# Fitting a minibinder to a Stappiaceae carrier domain

The target is a carrier domain-containing protein from Stappiaceae, possibly just one domain of it. The binding site combines hydrophobic and aromatic side chains, mostly on helices, with charged and polar residues on those helices and the neighbouring loops.

Target sequence: MNIELQERAVELSWLINWFREQNPTLASLADDDMESADFFAAEYIDSFGVIMLIEAAEQEFGIKFDEDDFQNRTFSKVSGLADIIRDKRTP

Starting binder, 92 residues: NNSSASGGDARELEALEDERYDLLAVEFKTIFKAKDLFQDLRAVFRAGGTTSTPRGAYLTEQIKKYYAEAEELSRRAHAVYRKMEAVRARMQ

A model of the two together, with the target as the first chain:
């Protein structure tokens, strides 16, 4: 695995595992299917889960989200959220 | 040569997408408010308080209200998504 894939994979892999921990029905989905999924539409988590996701990601990656981070419409996809986390980590 | 029906579906889909993301934007504002209240409640617990103290009870009720608001926005956004799926099915 090259360095670029490892860096991208860290945020993405963490999100995929986190969603599976919250919702065991996701255990049978392929990582590629989860990566491209709109996790709001697919109901991976509820509104409490979104609060927990924000707090967990902030703690895990040492970042702080703000409302503006979620104006990019890709945020509702797992891959888009991973990109937002990566951007917050690398100013 | 009937492109107006297809153009109507495309415009409807775009409007539904805008509506969905407007709802999600409001939901996120609500979520950030609830998150701040959770941090305040943790401070009450660190100070030895409980959800039965006046401040603990107030924070708990406010969290419940923002939660209910966020859940309603989520339900509305999901309903819009279902309409988008119906429009997409017609376009096939």
């Amino acid at each position: 695995m090259n360095i670029e894939l490892q860096e991208r994979a860290v945020e993405l892999s963490w999100l995929i595992n986190w969603f599976r921990e919250q919702n065991p029905t996701l255990a049978s989905l392929a990582d590629d299917d989860m990566e491209s999924a709109d996790f709001f539409a697919a109901e991976y988590i509820d509104s409490f889960g979104v609060i927990m996701l924000i707090e967990a990601a902030e703690q895990e990656f040492g970042i702080k989200f703000d409302e503006d981070d979620f104006q990019n419409r890709t945020f509702s996809k797992v891959s888009g959220l991973a990109d937002i986390i990566r951007d917050k980590r690398t100013p | 040569n009937n492109s107006s029906a297809s153009g109507g579906d495309a415009r409807e889909l775009e409007a539904l997408e805008d509506e969905r993301y407007d709802l999600l934007a409001v939901e996120f504002k609500t979520i950030f408010k609830a998150k701040d209240l959770f941090q305040d409640l943790r401070a009450v617990f660190r100070a030895g308080g409980t959800t039965s103290t006046p401040r603990g009870a107030y924070l708990t009720e406010q969290i419940k209200k923002y939660y209910a608001e966020a859940e309603e926005l989520s339900r509305r956004a999901h309903a819009v998504y279902r309409k988008m799926e119906a429009v997409r099915a017609r376009m096939q």

All structures and effects on binding here are computed predictions, not measurements. Each variant makes one change to the baseline, the best design so far. The starting binder meets the target mainly through helix 1, with support from helix 2. Residues are the binder's unless marked as the target's.

## Positions along helix 1

Problem: Is A34R predicted to be a stronger binder than the baseline, or a weaker one?

Solution: Neither; it comes out about equal. A34 only grazes target I51, while arginine packs against it and hydrogen-bonds to target S47. However, E27 loses its own bond to that serine, so the gain may be cancelled.

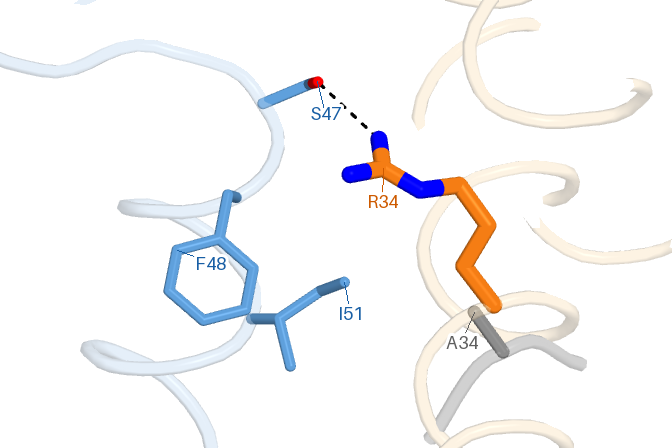
A34R beside target S47, F48 and I51, with the old side chain gray, the new one orange and target residues blue, as in all close-ups. These views use one predicted model apiece and draw its polar contacts as dashes; the text follows the consensus of the predictions, so the two can differ.

Problem: Does the R20H variant hold the target more tightly?

Solution: Seemingly not; its predicted grip loosens greatly. R20 forms a salt bridge with target D38, which the shorter, mostly neutral histidine is poorly suited to replace. The variant cannot be placed reliably on the target, so the structural cause is uncertain.

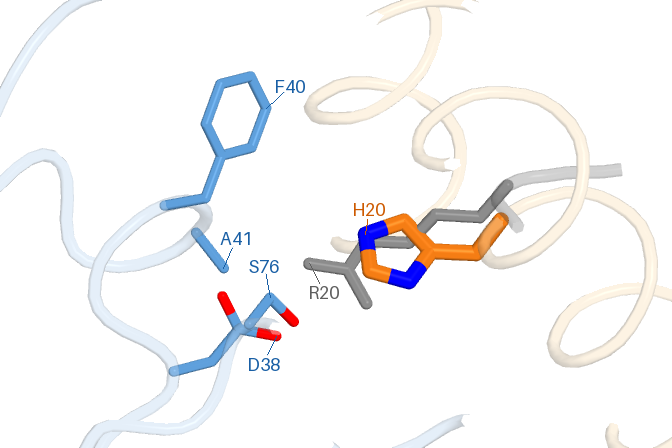
R20H with target D38, F40, A41 and S76.

Problem: Is binding lost with R20P?

Solution: Yes, predicted binding declines. Proline gives up the salt bridge to target D38 and finds no lasting contact in return, while F28 comes away from target F40. Lacking a backbone NH, proline may also disturb helix 1.

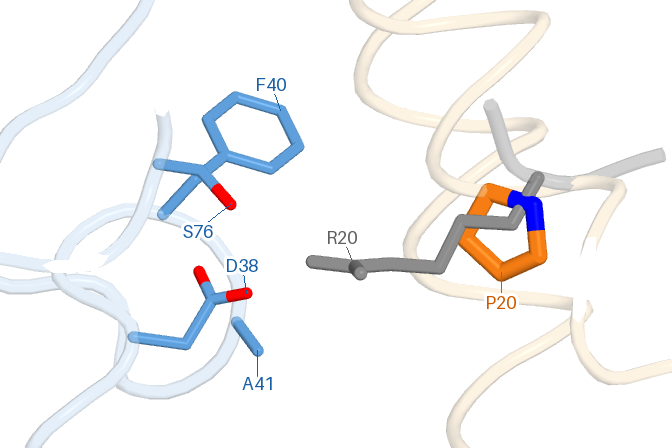
R20P with target D38, F40, A41 and S76.

Problem: With E17R, would the binder hold on more firmly?

Solution: No, less firmly in the prediction. E17 just brushes target R73, and arginine makes no consistent contact. Replacing a negative charge with a positive one near that target arginine plausibly turns attraction into repulsion.

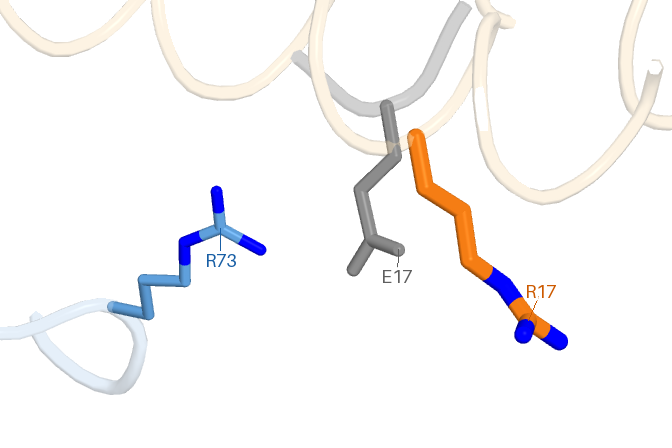
E17R with target R73.

Problem: Which better describes R20Y, a stronger binder or a weaker one?

Solution: A much stronger one, as modelled. Tyrosine replaces the salt bridge to target D38 with a hydrogen bond and packs against target F40. Nearby, Y21 gains a hydrogen bond to target K77, though it and L24 leave target F75. A large ring against the target's phenylalanine probably offers packing that arginine, proline and the smaller, more polar histidine do not. R20Y joins the baseline.

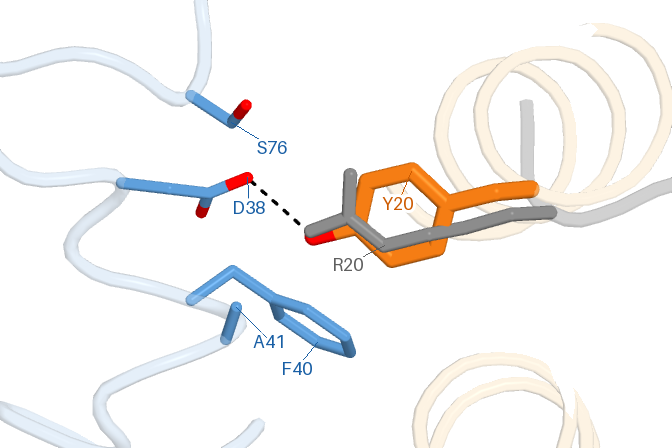
R20Y with target D38, F40, A41 and S76.

Problem: Does F38M tighten the hold on the target?

Solution: Seemingly not; the computed grip stays similar. F38 packs against target F48 and I51, and methionine keeps only I51. A flexible hydrophobic side chain appears sufficient here.

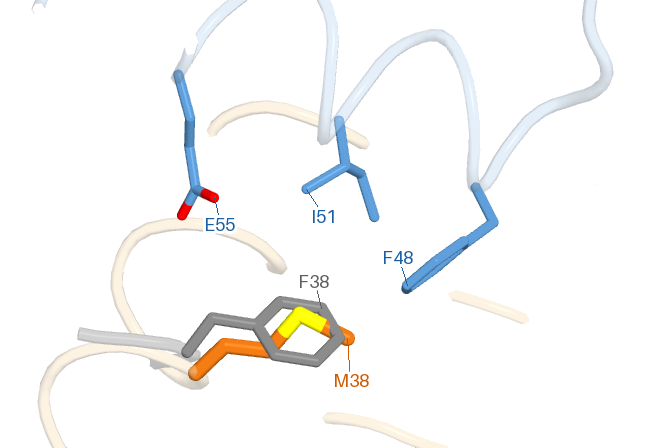
F38M with target F48, I51 and E55.

Problem: Does A34T cost binding?

Solution: No, binding is predicted to improve. Threonine, like alanine, only skims target I51. Elsewhere, F28 regains target F40, while K35 stops packing on target I54 and E55. The small branched side chain may subtly adjust how the helix sits, but its own contacts do not explain the gain. A34T is carried forward.

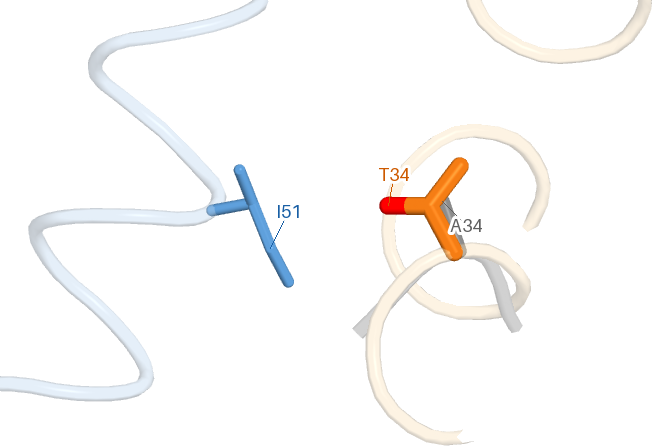
A34T with target I51.

## Polar contacts of helix 1

Problem: Would R42E give a firmer hold?

Solution: No, the modelled hold is about as firm as before. The salt bridge from R42 to target E55 disappears, and glutamate finds no stable partner. Since even reversing the charge is tolerated, that bridge probably contributes little.

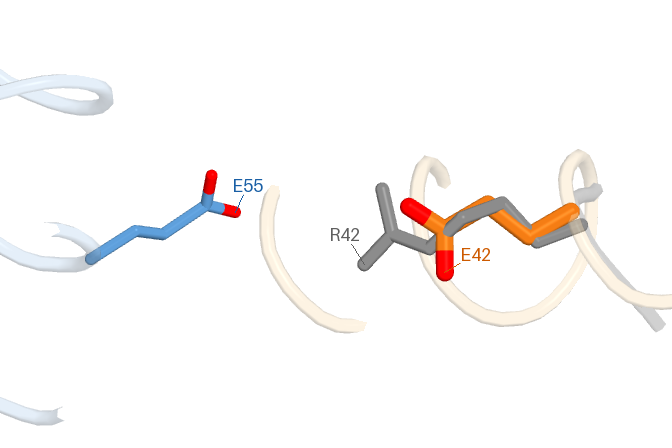
R42E with target E55.

Problem: Is D18N better described as a stronger binder or a weaker one?

Solution: Neither; it is expected to bind equivalently. The salt bridge from D18 to target R73 becomes a hydrogen bond. Asparagine is about the size of aspartate, and a neutral polar partner seems enough.

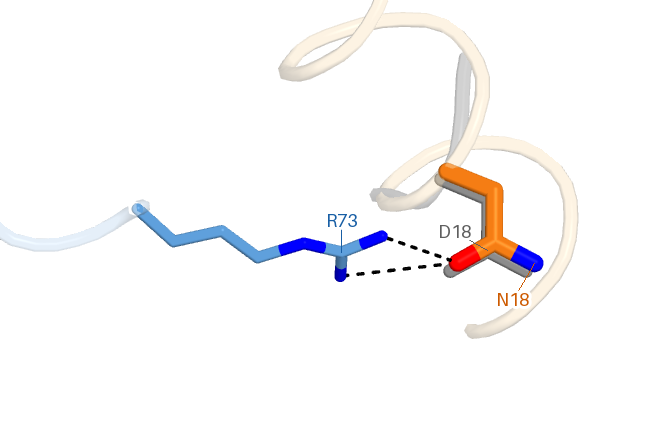
D18N with target R73.

## Helix 2 and position 34

Problem: Does the H78M variant cling more tightly?

Solution: Seemingly not; its predicted grip is much the same. H78 hydrogen-bonds to the backbone of target F40 and packs against target F40 and E43. Methionine cannot make that bond but lies against target F40 and A41, which may compensate.

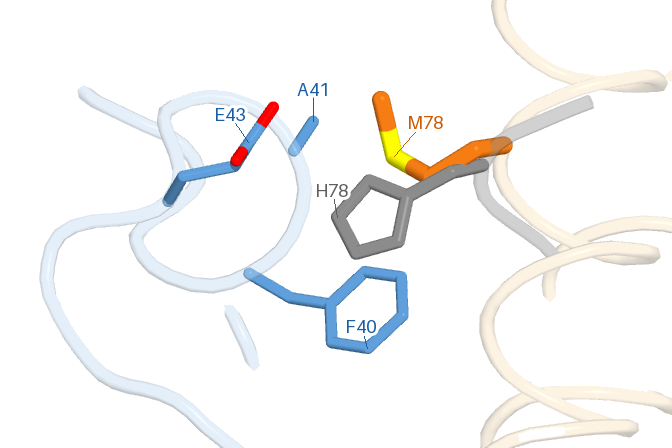
H78M with target F40, A41 and E43.

Problem: Is binding lost with Y81E?

Solution: No, it is preserved in the prediction. Tyrosine and glutamate both rest against target A41. Such a small partner apparently needs no aromatic ring opposite it.

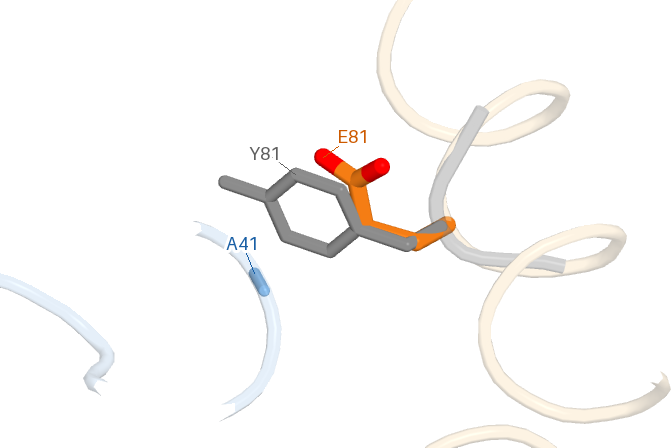
Y81E with target A41.

Problem: With E71K, would the binder hold on more firmly?

Solution: No, about as firmly, by computation. Both side chains make only glancing contact with target S47. K29 gains a salt bridge to target E67 and F28 loses target F40, with no net effect. Charge at position 71 seems to matter little.

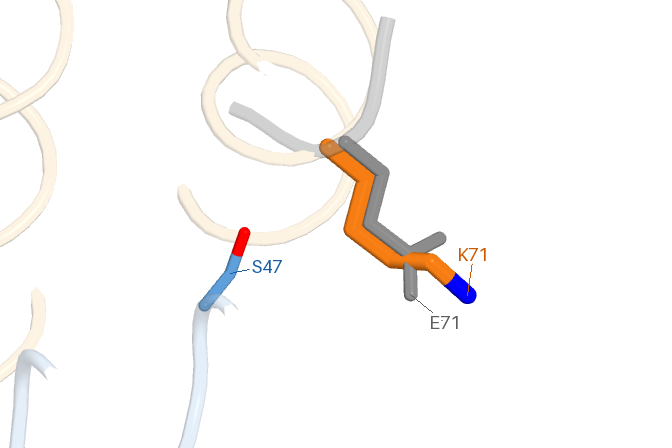
E71K with target S47.

Problem: Does T34W make a stronger binder or a weaker one?

Solution: A far weaker one, as predicted. Where threonine hardly meets target I51, tryptophan packs against target F48 and I51. Yet K29 loses target F70 and Q71, and F32 loses target I54. The broad, rigid ring may lever helix 1 out of position, whereas the flexible arginine tried earlier could bend aside.

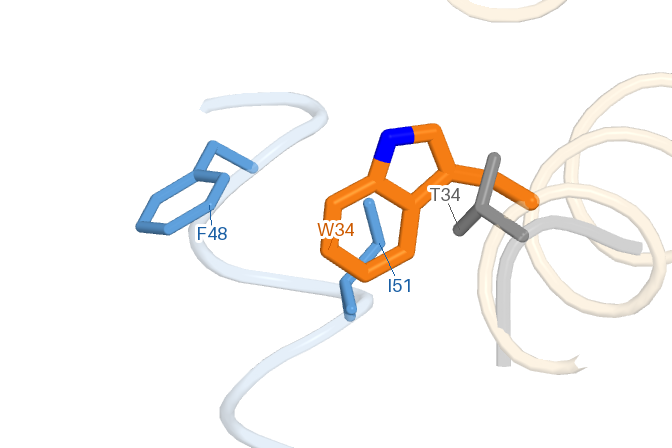
T34W with target F48 and I51.

Problem: Does R82K tighten the grip?

Solution: Seemingly not; the modelled grip stays similar. Neither residue keeps a contact with the target, and the positive charge on helix 2 is conserved, so the interface has little reason to respond.

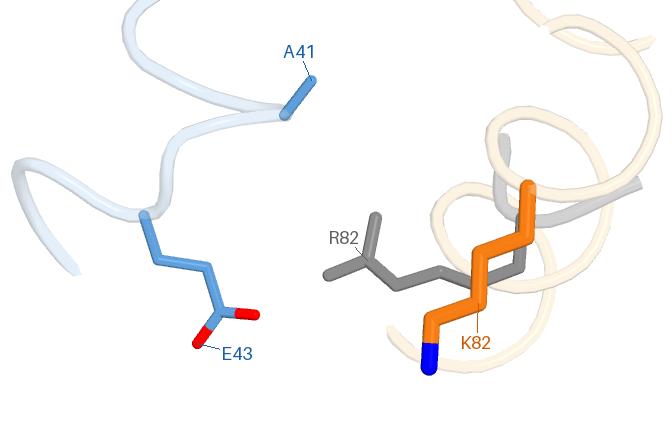
R82K with target A41 and E43.

## Around target F40 and the hydrophobic patch

Problem: Is binding lost with A77M?

Solution: Yes, predicted binding falls sharply. Methionine packs against target F40 as alanine does, but Y20 and L24 both lose that ring, and Y21 loses its hydrogen bond to target K77. The longer side chain on helix 2 probably crowds out the packing from helix 1.

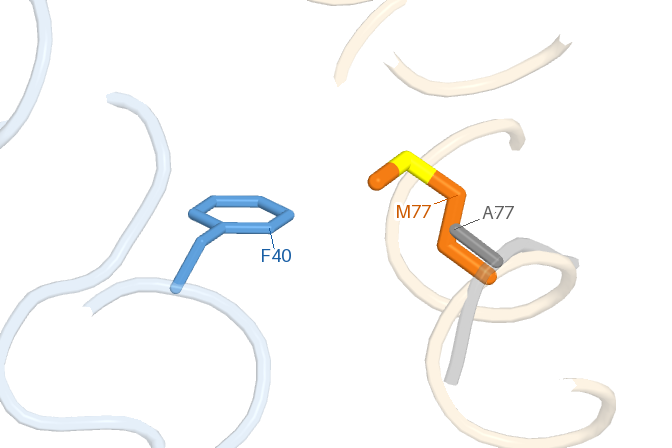
A77M with target F40.

Problem: Would E27Y make the binder hold on more firmly?

Solution: Yes, more firmly in the prediction. Tyrosine keeps the hydrogen bond that glutamate makes to target S47 and adds packing against target F40 and V50. Its neighbour F28 shifts from target F40 to target F39. A ring with a polar tip seems well matched to a serine beside hydrophobic residues. E27Y enters the baseline.

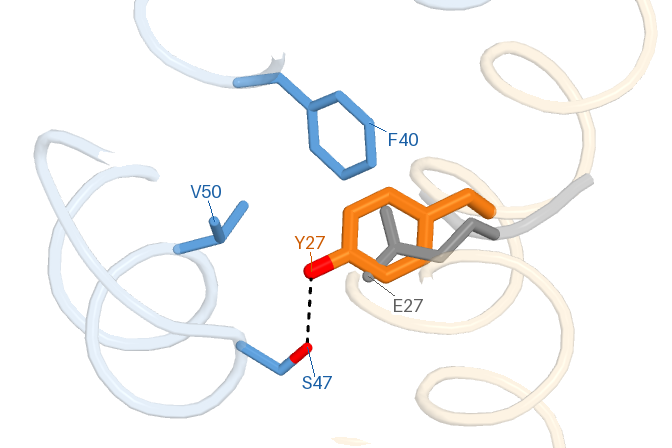
E27Y with target F40, S47 and V50.

Problem: Which better describes Y27M, a stronger binder or a weaker one?

Solution: A much weaker one, as computed. Methionine still reaches target F40 but loses both target V50 and the hydrogen bond to target S47. F28 also loses target F39. Hydrophobicity alone appears insufficient, though this change cannot separate the value of the ring from that of its hydroxyl.

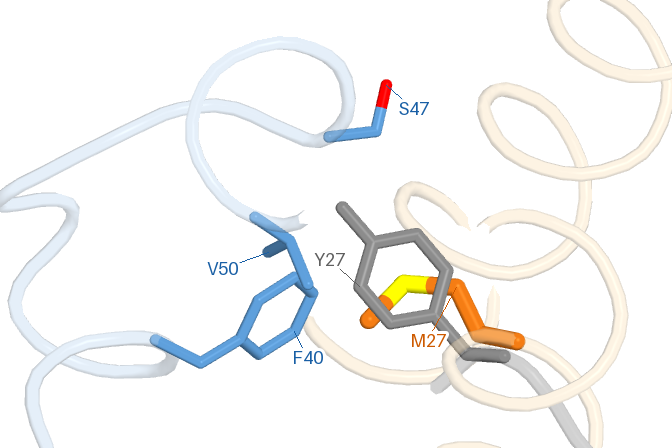
Y27M with target F40, S47 and V50.

Problem: Does the Y20F variant hold the target more tightly?

Solution: Seemingly not; its expected grip stays similar. Removing the hydroxyl removes the hydrogen bond to target D38, while the ring remains against target F40. This suggests that the earlier gain from R20Y comes mainly from the ring.

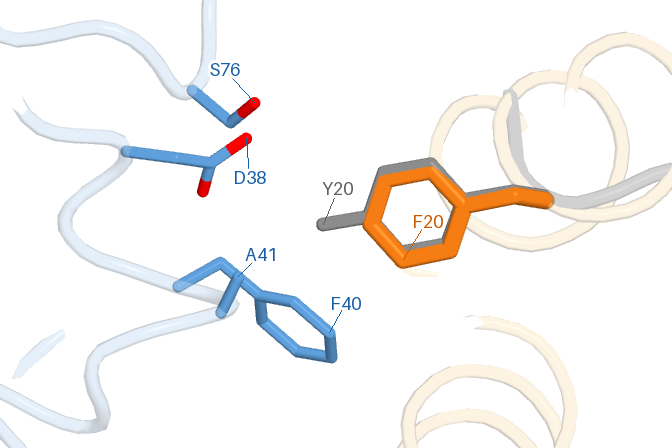
Y20F with target D38, F40, A41 and S76.

Problem: Is binding lost with F32V?

Solution: No, predicted binding is preserved. F32 packs against target I54, E58, F65 and F70, while valine keeps I54 and F70. Covering those hydrophobic residues may be all this position needs to do.

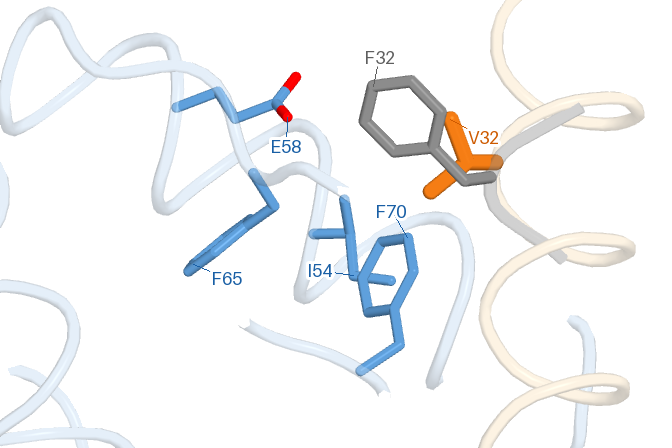
F32V with target I54, E58, F65 and F70.

## The whole interface

The best design carries R20Y, E27Y and A34T. It is predicted to bind far better than the starting binder, with a confidently modelled interface.

Final binder: NNSSASGGDARELEALEDEYYDLLAVYFKTIFKTKDLFQDLRAVFRAGGTTSTPRGAYLTEQIKKYYAEAEELSRRAHAVYRKMEAVRARMQ

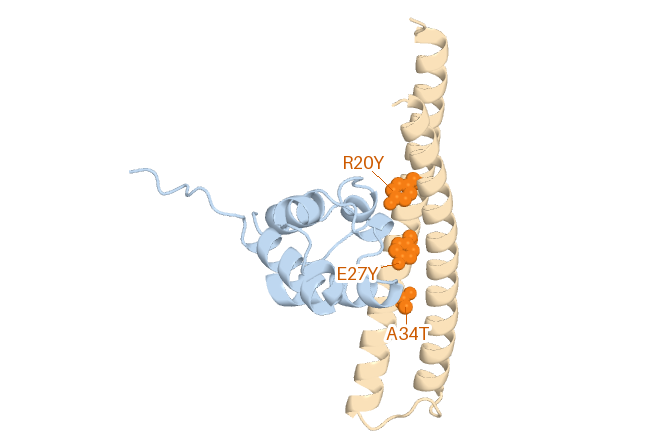
The final complex, with the target pale blue, the binder pale orange and side chains that differ from the start as orange spheres.

## What this target wants from a binder

The predictions favor aromatic packing around target F40. Position 20 does best with tyrosine or phenylalanine, and its hydrogen bond to target D38 appears optional. Position 27 does best with tyrosine, which spans target F40 and V50 while bonding to target S47. A small alanine at 77 seems to leave room for helix 1 to reach the same phenylalanine, and compact threonine is preferred at 34, beside target I51.

F28, I31, F32 and F38 cover the target's hydrophobic surface from F48 to F75, with help from Y67. Positions 32 and 38 accept valine and methionine respectively, while 28, 31 and 67 are untested. The changes tried at 18, 42, 71, 78, 81 and 82 are each tolerated singly, even where a salt bridge or hydrogen bond is lost.

The predictions argue against histidine or proline at 20, methionine at 27 or 77, tryptophan at 34, and arginine at 17 near target R73. Extra bulk is favored only where it adds packing without pushing neighbouring side chains off the target.